Review of a minibinder design against RsfS

The starting design was a helical, 65-residue minibinder directed at ribosomal silencing factor RsfS from a Lentisphaerota bacterium.

Target sequence: MRLWNPRRFAAGNPAGRKGATIKPAVLLKKMRAALADRKAEDMLAFDVRRVSDITDYVLLASAGSTPHLRALTEEMERVLEEQGVRQYRISGEPSTGWVVVDCLDVVAHLMLEDKRKYYALEELWERAPRVR

Starting binder sequence: MSKMKEGLKLLEKLKKEGKSNKEIFKALVNFFEGITAEEFIEKYGDEYEGPASIVIYEALDQYNR

The binder's fourth helix lay across the target's sheet at W98, V100 and H109 and reached its V51–I54 loop. The first two helices met the target's helical stretch from Y118 to L124, while the third helix and following loop touched its N-terminus. All structures and outcomes here are model predictions, untested by experiment. Edited residues are the binder's and their partners the target's. Each trial was compared with the template, the best design so far.

Trial 1 made K16Q/Y48W/P51Y. K16 had grazed Y118, Y48 had touched the N-terminus and hydrogen-bonded to S91, and P51 had rested on G92, W98 and V100. This variant's predicted binding was far weaker than the template's. W48 lost S91 and Y51 lost G92 and V100, so the larger rings may have fitted the sheet poorly. The binder also shifted, its K15 leaving Y118.

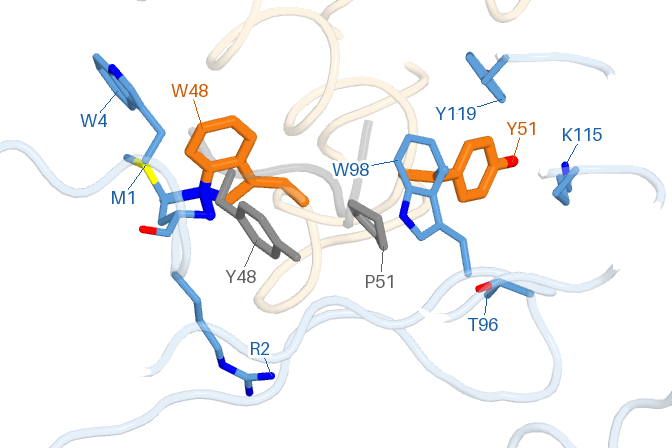
Y48W and P51Y near the target's M1, W4, T96 and W98, with old side chains gray, new ones orange and target residues blue. Throughout, dashed lines are the polar contacts of just the one model drawn; the description keeps to bonds found in a majority of the models.

Trial 2 made F25W/I54V/Y57M, where the old residues had touched L124, V100 and the target's I54, respectively. With these edits, modelled binding weakened sharply. The binder moved, and W25 and M57 traded their partners for N-terminal residues, perhaps because their altered shapes no longer suited the original hydrophobic patches.

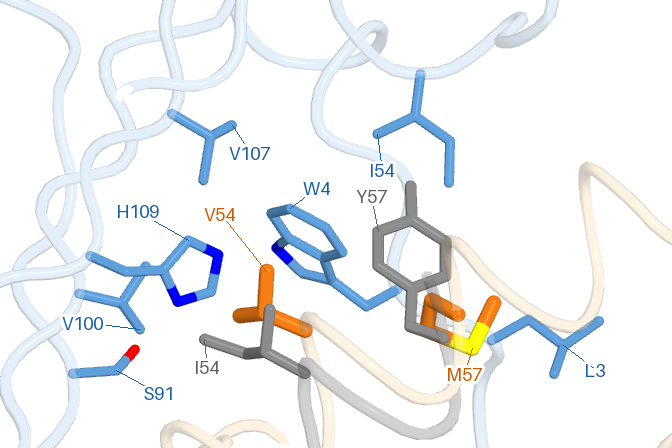
I54V and Y57M near the target's W4, I54 and V100.

Trial 3 made F40L/R65E, replacing a ring against L3 and an arginine salt-bridged to D53. The predicted consequence was preserved binding, and the template stayed. L40 only brushed L3, E65 had no lasting partner and the binder shifted, suggesting that neither old contact was essential.

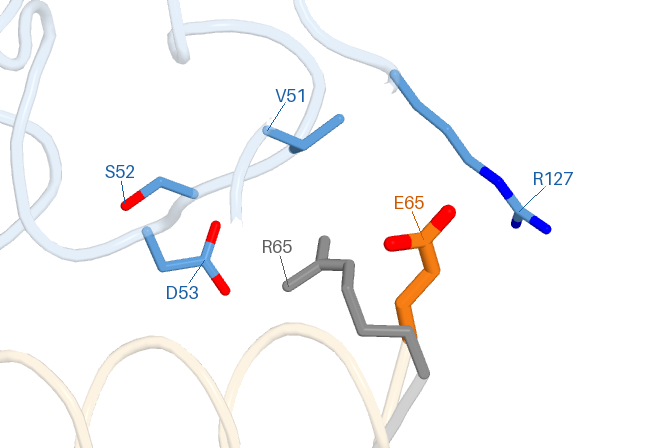
R65E near the target's V51 and D53.

Trial 4 made I41L/I54Y. I41 had touched L3 and N5, and the binder's I54 had touched V100. By prediction, this variant may well bind more tightly, and it became the template. L41 added W4 and P6, while Y54 spread over L3, V100 and V107 and hydrogen-bonded to D102. Tyrosine plausibly suited this site by covering hydrophobic surface and offering a hydroxyl to the acid, though neither edit was tried alone.

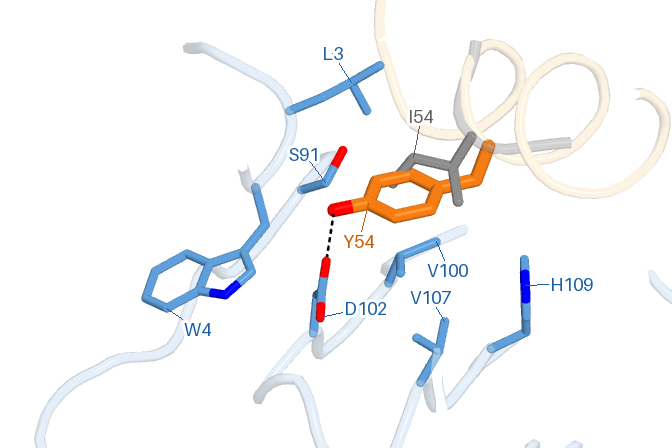
I54Y near the target's V100, D102 and V107.

Trial 5 made N21Y/Y48H/E58K. N21 had hydrogen-bonded to E123 and the backbone of Y119 and A120, Y48 to S91, and E58 to H109. Computed binding was far weaker than the template's. Y21 kept only the Y119 bond, H48 hardly reached the target, and K58 lost H109. Those missing hydrogen bonds probably contributed.

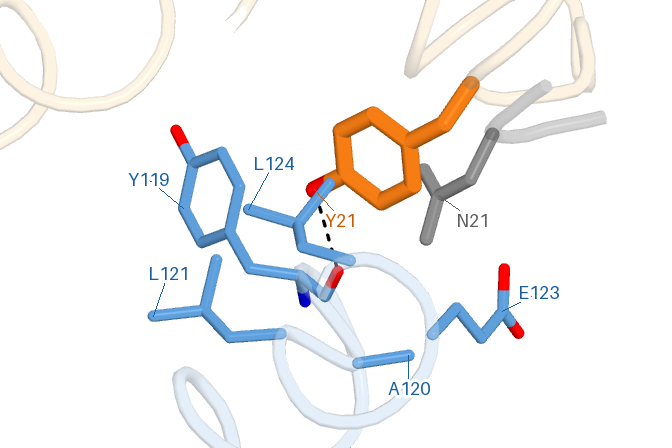
N21Y near the target's Y119, A120 and E123.

Trial 6 made N21S/F40W/D46F, at the same asparagine, the ring against L3 and an aspartate paired with R2. With these edits, predicted binding held steady, and the template was kept. The binder shifted and all three new residues lacked stable partners. New contacts from its S2 and K3 to E123, Y118 and Y119 may have compensated.

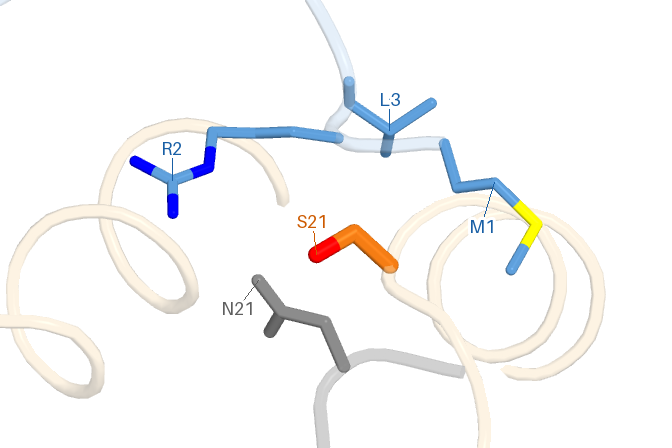
N21S, with the old binder laid onto the new pose, and the target's M1, R2 and L3.

Trial 7 made L41K/Y57F/Y63R. L41 had lain along L3 to P6, Y57 against the target's I54, and Y63 against L124. The modelled consequence was weakened binding. F57 kept its partner, but K41 retained only W4 and R63 lost L124. Charged side chains were probably poor substitutes on these largely nonpolar surfaces.

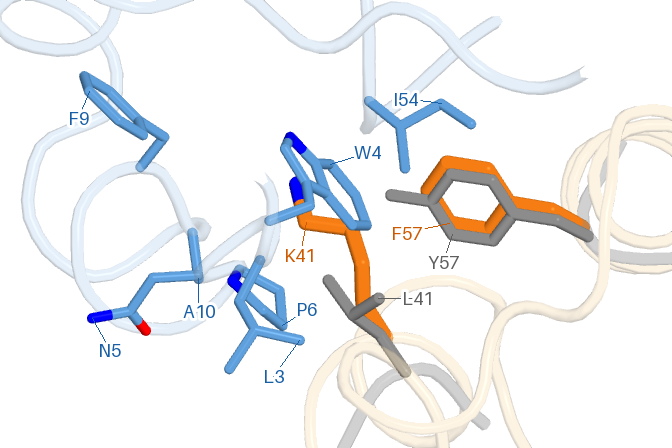
L41K and Y57F near the target's L3, W4 and I54.

Trial 8 made F25Y/Y48F/Q62I. F25 had touched L124, Y48 the N-terminus and S91, and Q62 had met W125 and hydrogen-bonded to the V51 backbone. The model suggested that this variant may well bind more tightly, and all three edits entered the template. Y25 kept L124, F48 rested on L3, and I62 contacted V51, S52, L124 and W125. A branched hydrocarbon bridging loop and helix may have outweighed the lost hydrogen bonds.

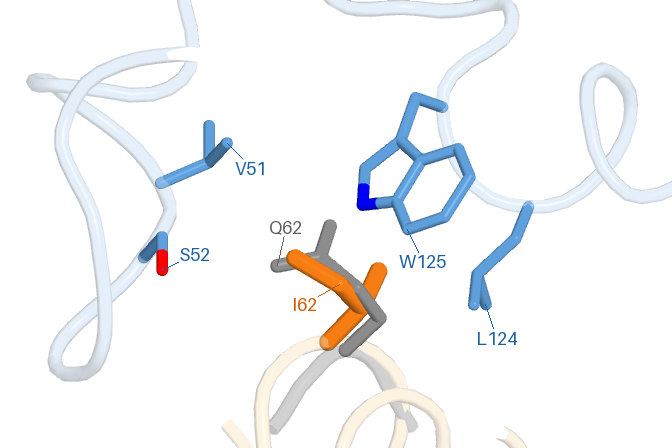
Q62I near the target's V51, S52, L124 and W125.

Trial 9 made G50T/A52Q/E58H. G50 had made a backbone hydrogen bond to S91, A52 had touched W98, and E58 had met H109 and W125. Predicted binding was stronger than the template's, and the edits were carried forward. T50 only skimmed S91, but the backbone of binder residues F48 and E49 bonded to S91 and G92. Q52 added a hydrogen bond to Y119, and H58 kept H109 while packing against L124 and W125. Both seemed to benefit from combining polar bonding with packing.

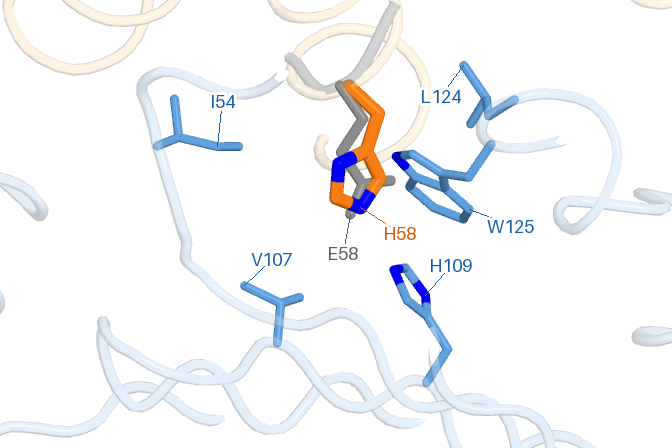
E58H near the target's H109, L124 and W125.

Trial 10 made F48H/Y57H, where F48 had bonded to S91 through its backbone and Y57 had covered the target's I54. With these edits, computed binding weakened. In a shifted pose, H48 lost contact and H57 turned to L3 and W4. Histidine may have been too small or polar to replace these rings.

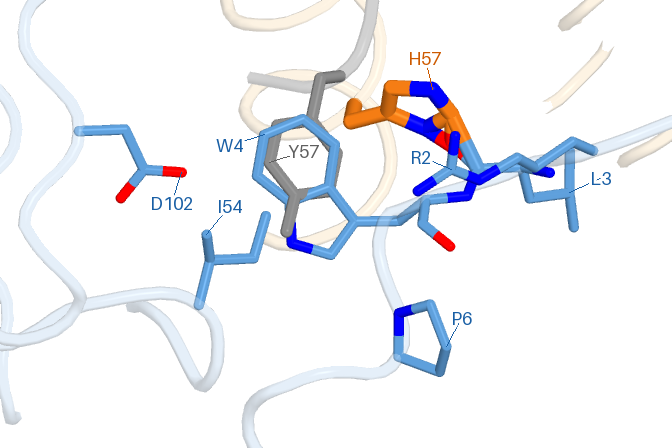
Y57H near the target's L3, W4 and I54.

Trial 11 made G45A/P51L/D61E. G45 had bonded to R89 through its backbone, P51 had touched G92 and W98, and D61 had bonded to S52 and the D53 backbone. The predicted consequence was greatly weakened binding. A45 lost R89, L51 added S91 and V100, and E61 kept its hydrogen bonds but left the target's I54. Losing proline's rigidity may have unsettled the preceding loop, since the binder's F48 also released S91.

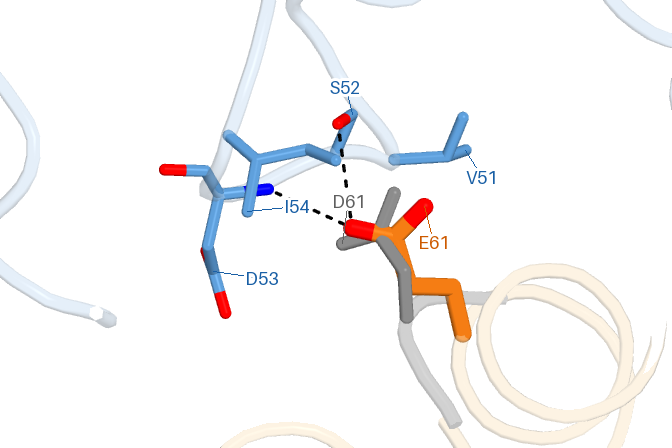
D61E near the target's S52, D53 and I54.

Trial 12 made Q52S/V55L. Both old residues had touched W98, and Q52 had also bonded to Y119. In the model, this variant may well bind as tightly as the template, which was retained. The binder's S52 lost that bond while L55 extended to Y119 and L121, so the changes may have cancelled.

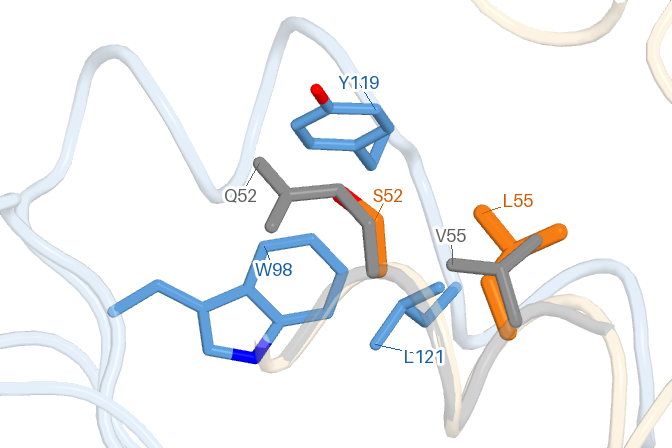
V55L and Q52S near the target's W98, Y119 and L121.

Trial 13 made N21Y/L41F. N21 still held Y119, A120 and E123, whereas L41 now only grazed W4. Modelled binding was weaker than the template's. The binder shifted, leaving Y21 against L3 and F41 without a partner. As in trial 5, tyrosine seemed unable to reproduce asparagine's compact hydrogen bonding.

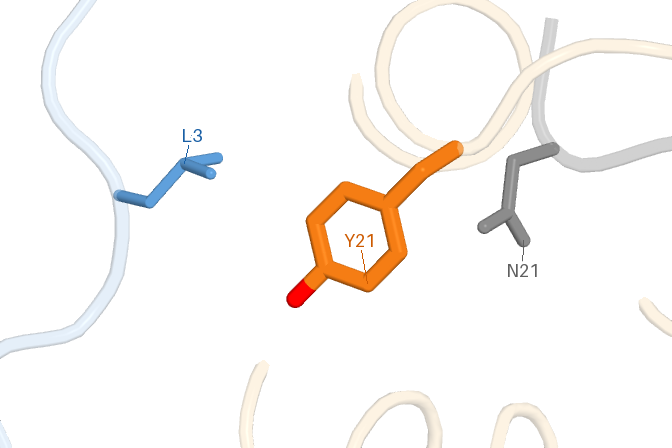
N21Y, with the old binder laid onto the new pose, and the target's L3.

Trial 14 made F48Y/Y57R, again at the residues meeting S91 and the target's I54. With these edits, predicted binding weakened greatly. The pose changed, Y48 lost S91, and R57 bonded to the N5 backbone beside R8. Lost hydrophobic cover and repulsion between the arginines were plausible causes.

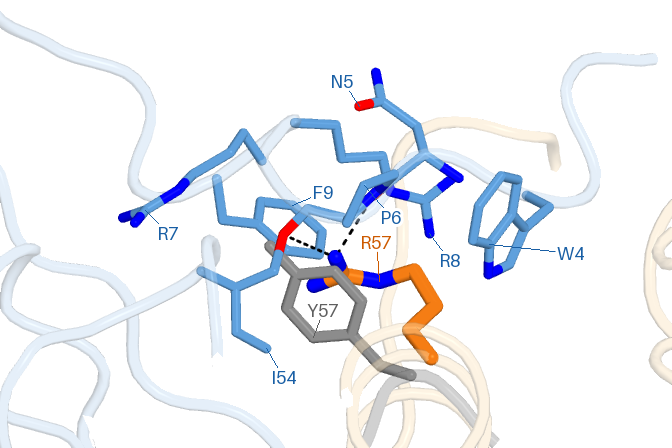
Y57R near the target's N5, R8, F9 and I54.

Trial 15 made E42R/G45H. E42 had no lasting partner by then, and G45 bonded to R89. The computed consequence was preserved binding, leaving the template unchanged. R42 stayed free and H45 kept the backbone bond, so glycine was apparently not required there.

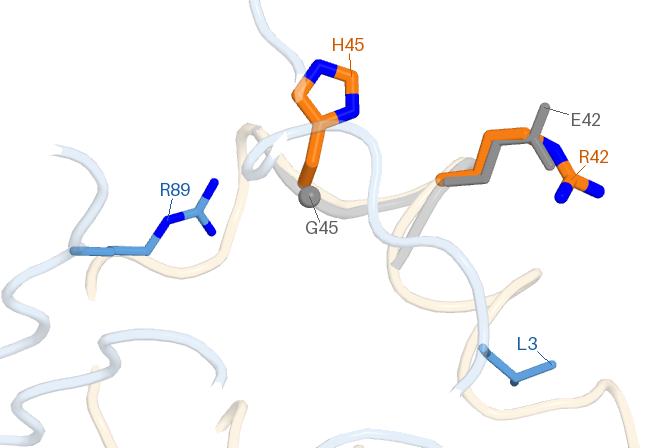
G45H and E42R near the target's L3 and R89.

Trial 16 made K16R/N21K, at the lysine grazing Y118 and the asparagine holding Y119, A120 and E123. By prediction, this variant may well bind far less tightly. Neither new residue found a stable partner, and the shifted binder's Y25 left L124. The contacts did not explain why this fared so much worse than trial 6, which also shifted and lost the asparagine's bonds.

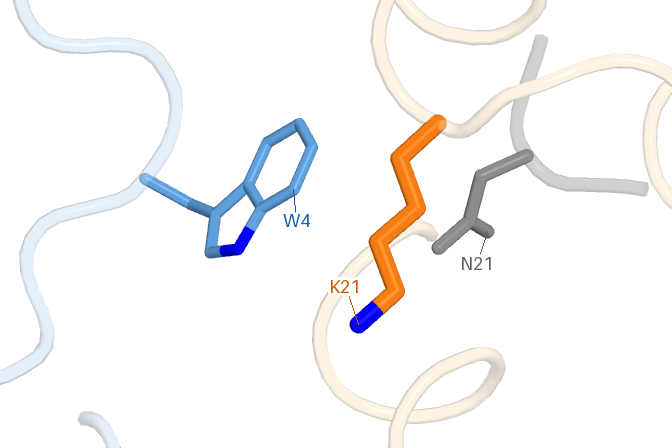
N21K, with the old binder laid onto the new pose, and the target's W4.

The best design came from trial 9 and carried F25Y/I41L/Y48F/G50T/A52Q/I54Y/E58H/Q62I. Its predicted binding was far better than the starting design's, with a confidently modelled interface.

Final binder sequence: MSKMKEGLKLLEKLKKEGKSNKEIYKALVNFFEGITAEEFLEKYGDEFETPQSYVIYHALDIYNR

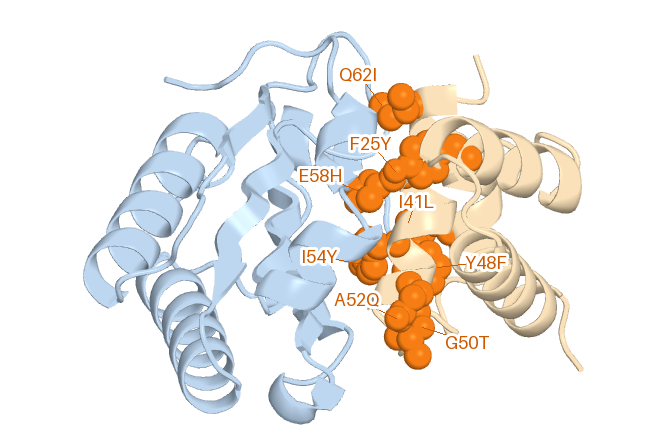
The whole final complex, with the target pale blue, the binder pale orange and side chains that differ from the start as orange spheres.

Edits always came in groups, so individual preferences remained inferences. The predictions favored an interface carried by the binder's fourth helix. It had tyrosine at 54 to cover V100 and V107 and bond to D102, histidine at 58 for H109 and W125, and a branched hydrophobe at 62 between V51 and W125. Around these, they favored proline at 51, glutamine at 52 and a nonpolar residue at 55 against W98, aspartate at 61 by the target's S52, and aromatic rings at 25, 57 and 63 over L124 and the target's I54. Asparagine at 21 supplied hydrogen bonds to the target's helical stretch, and phenylalanine at 48 sat in a loop whose backbone met the sheet.

Positions 40, 42, 46 and 65 appeared tolerant. The predictions argued against tyrosine or lysine at 21, histidine or tryptophan at 48, larger residues at 51, and positive charges at 41, 57, 58 or 63.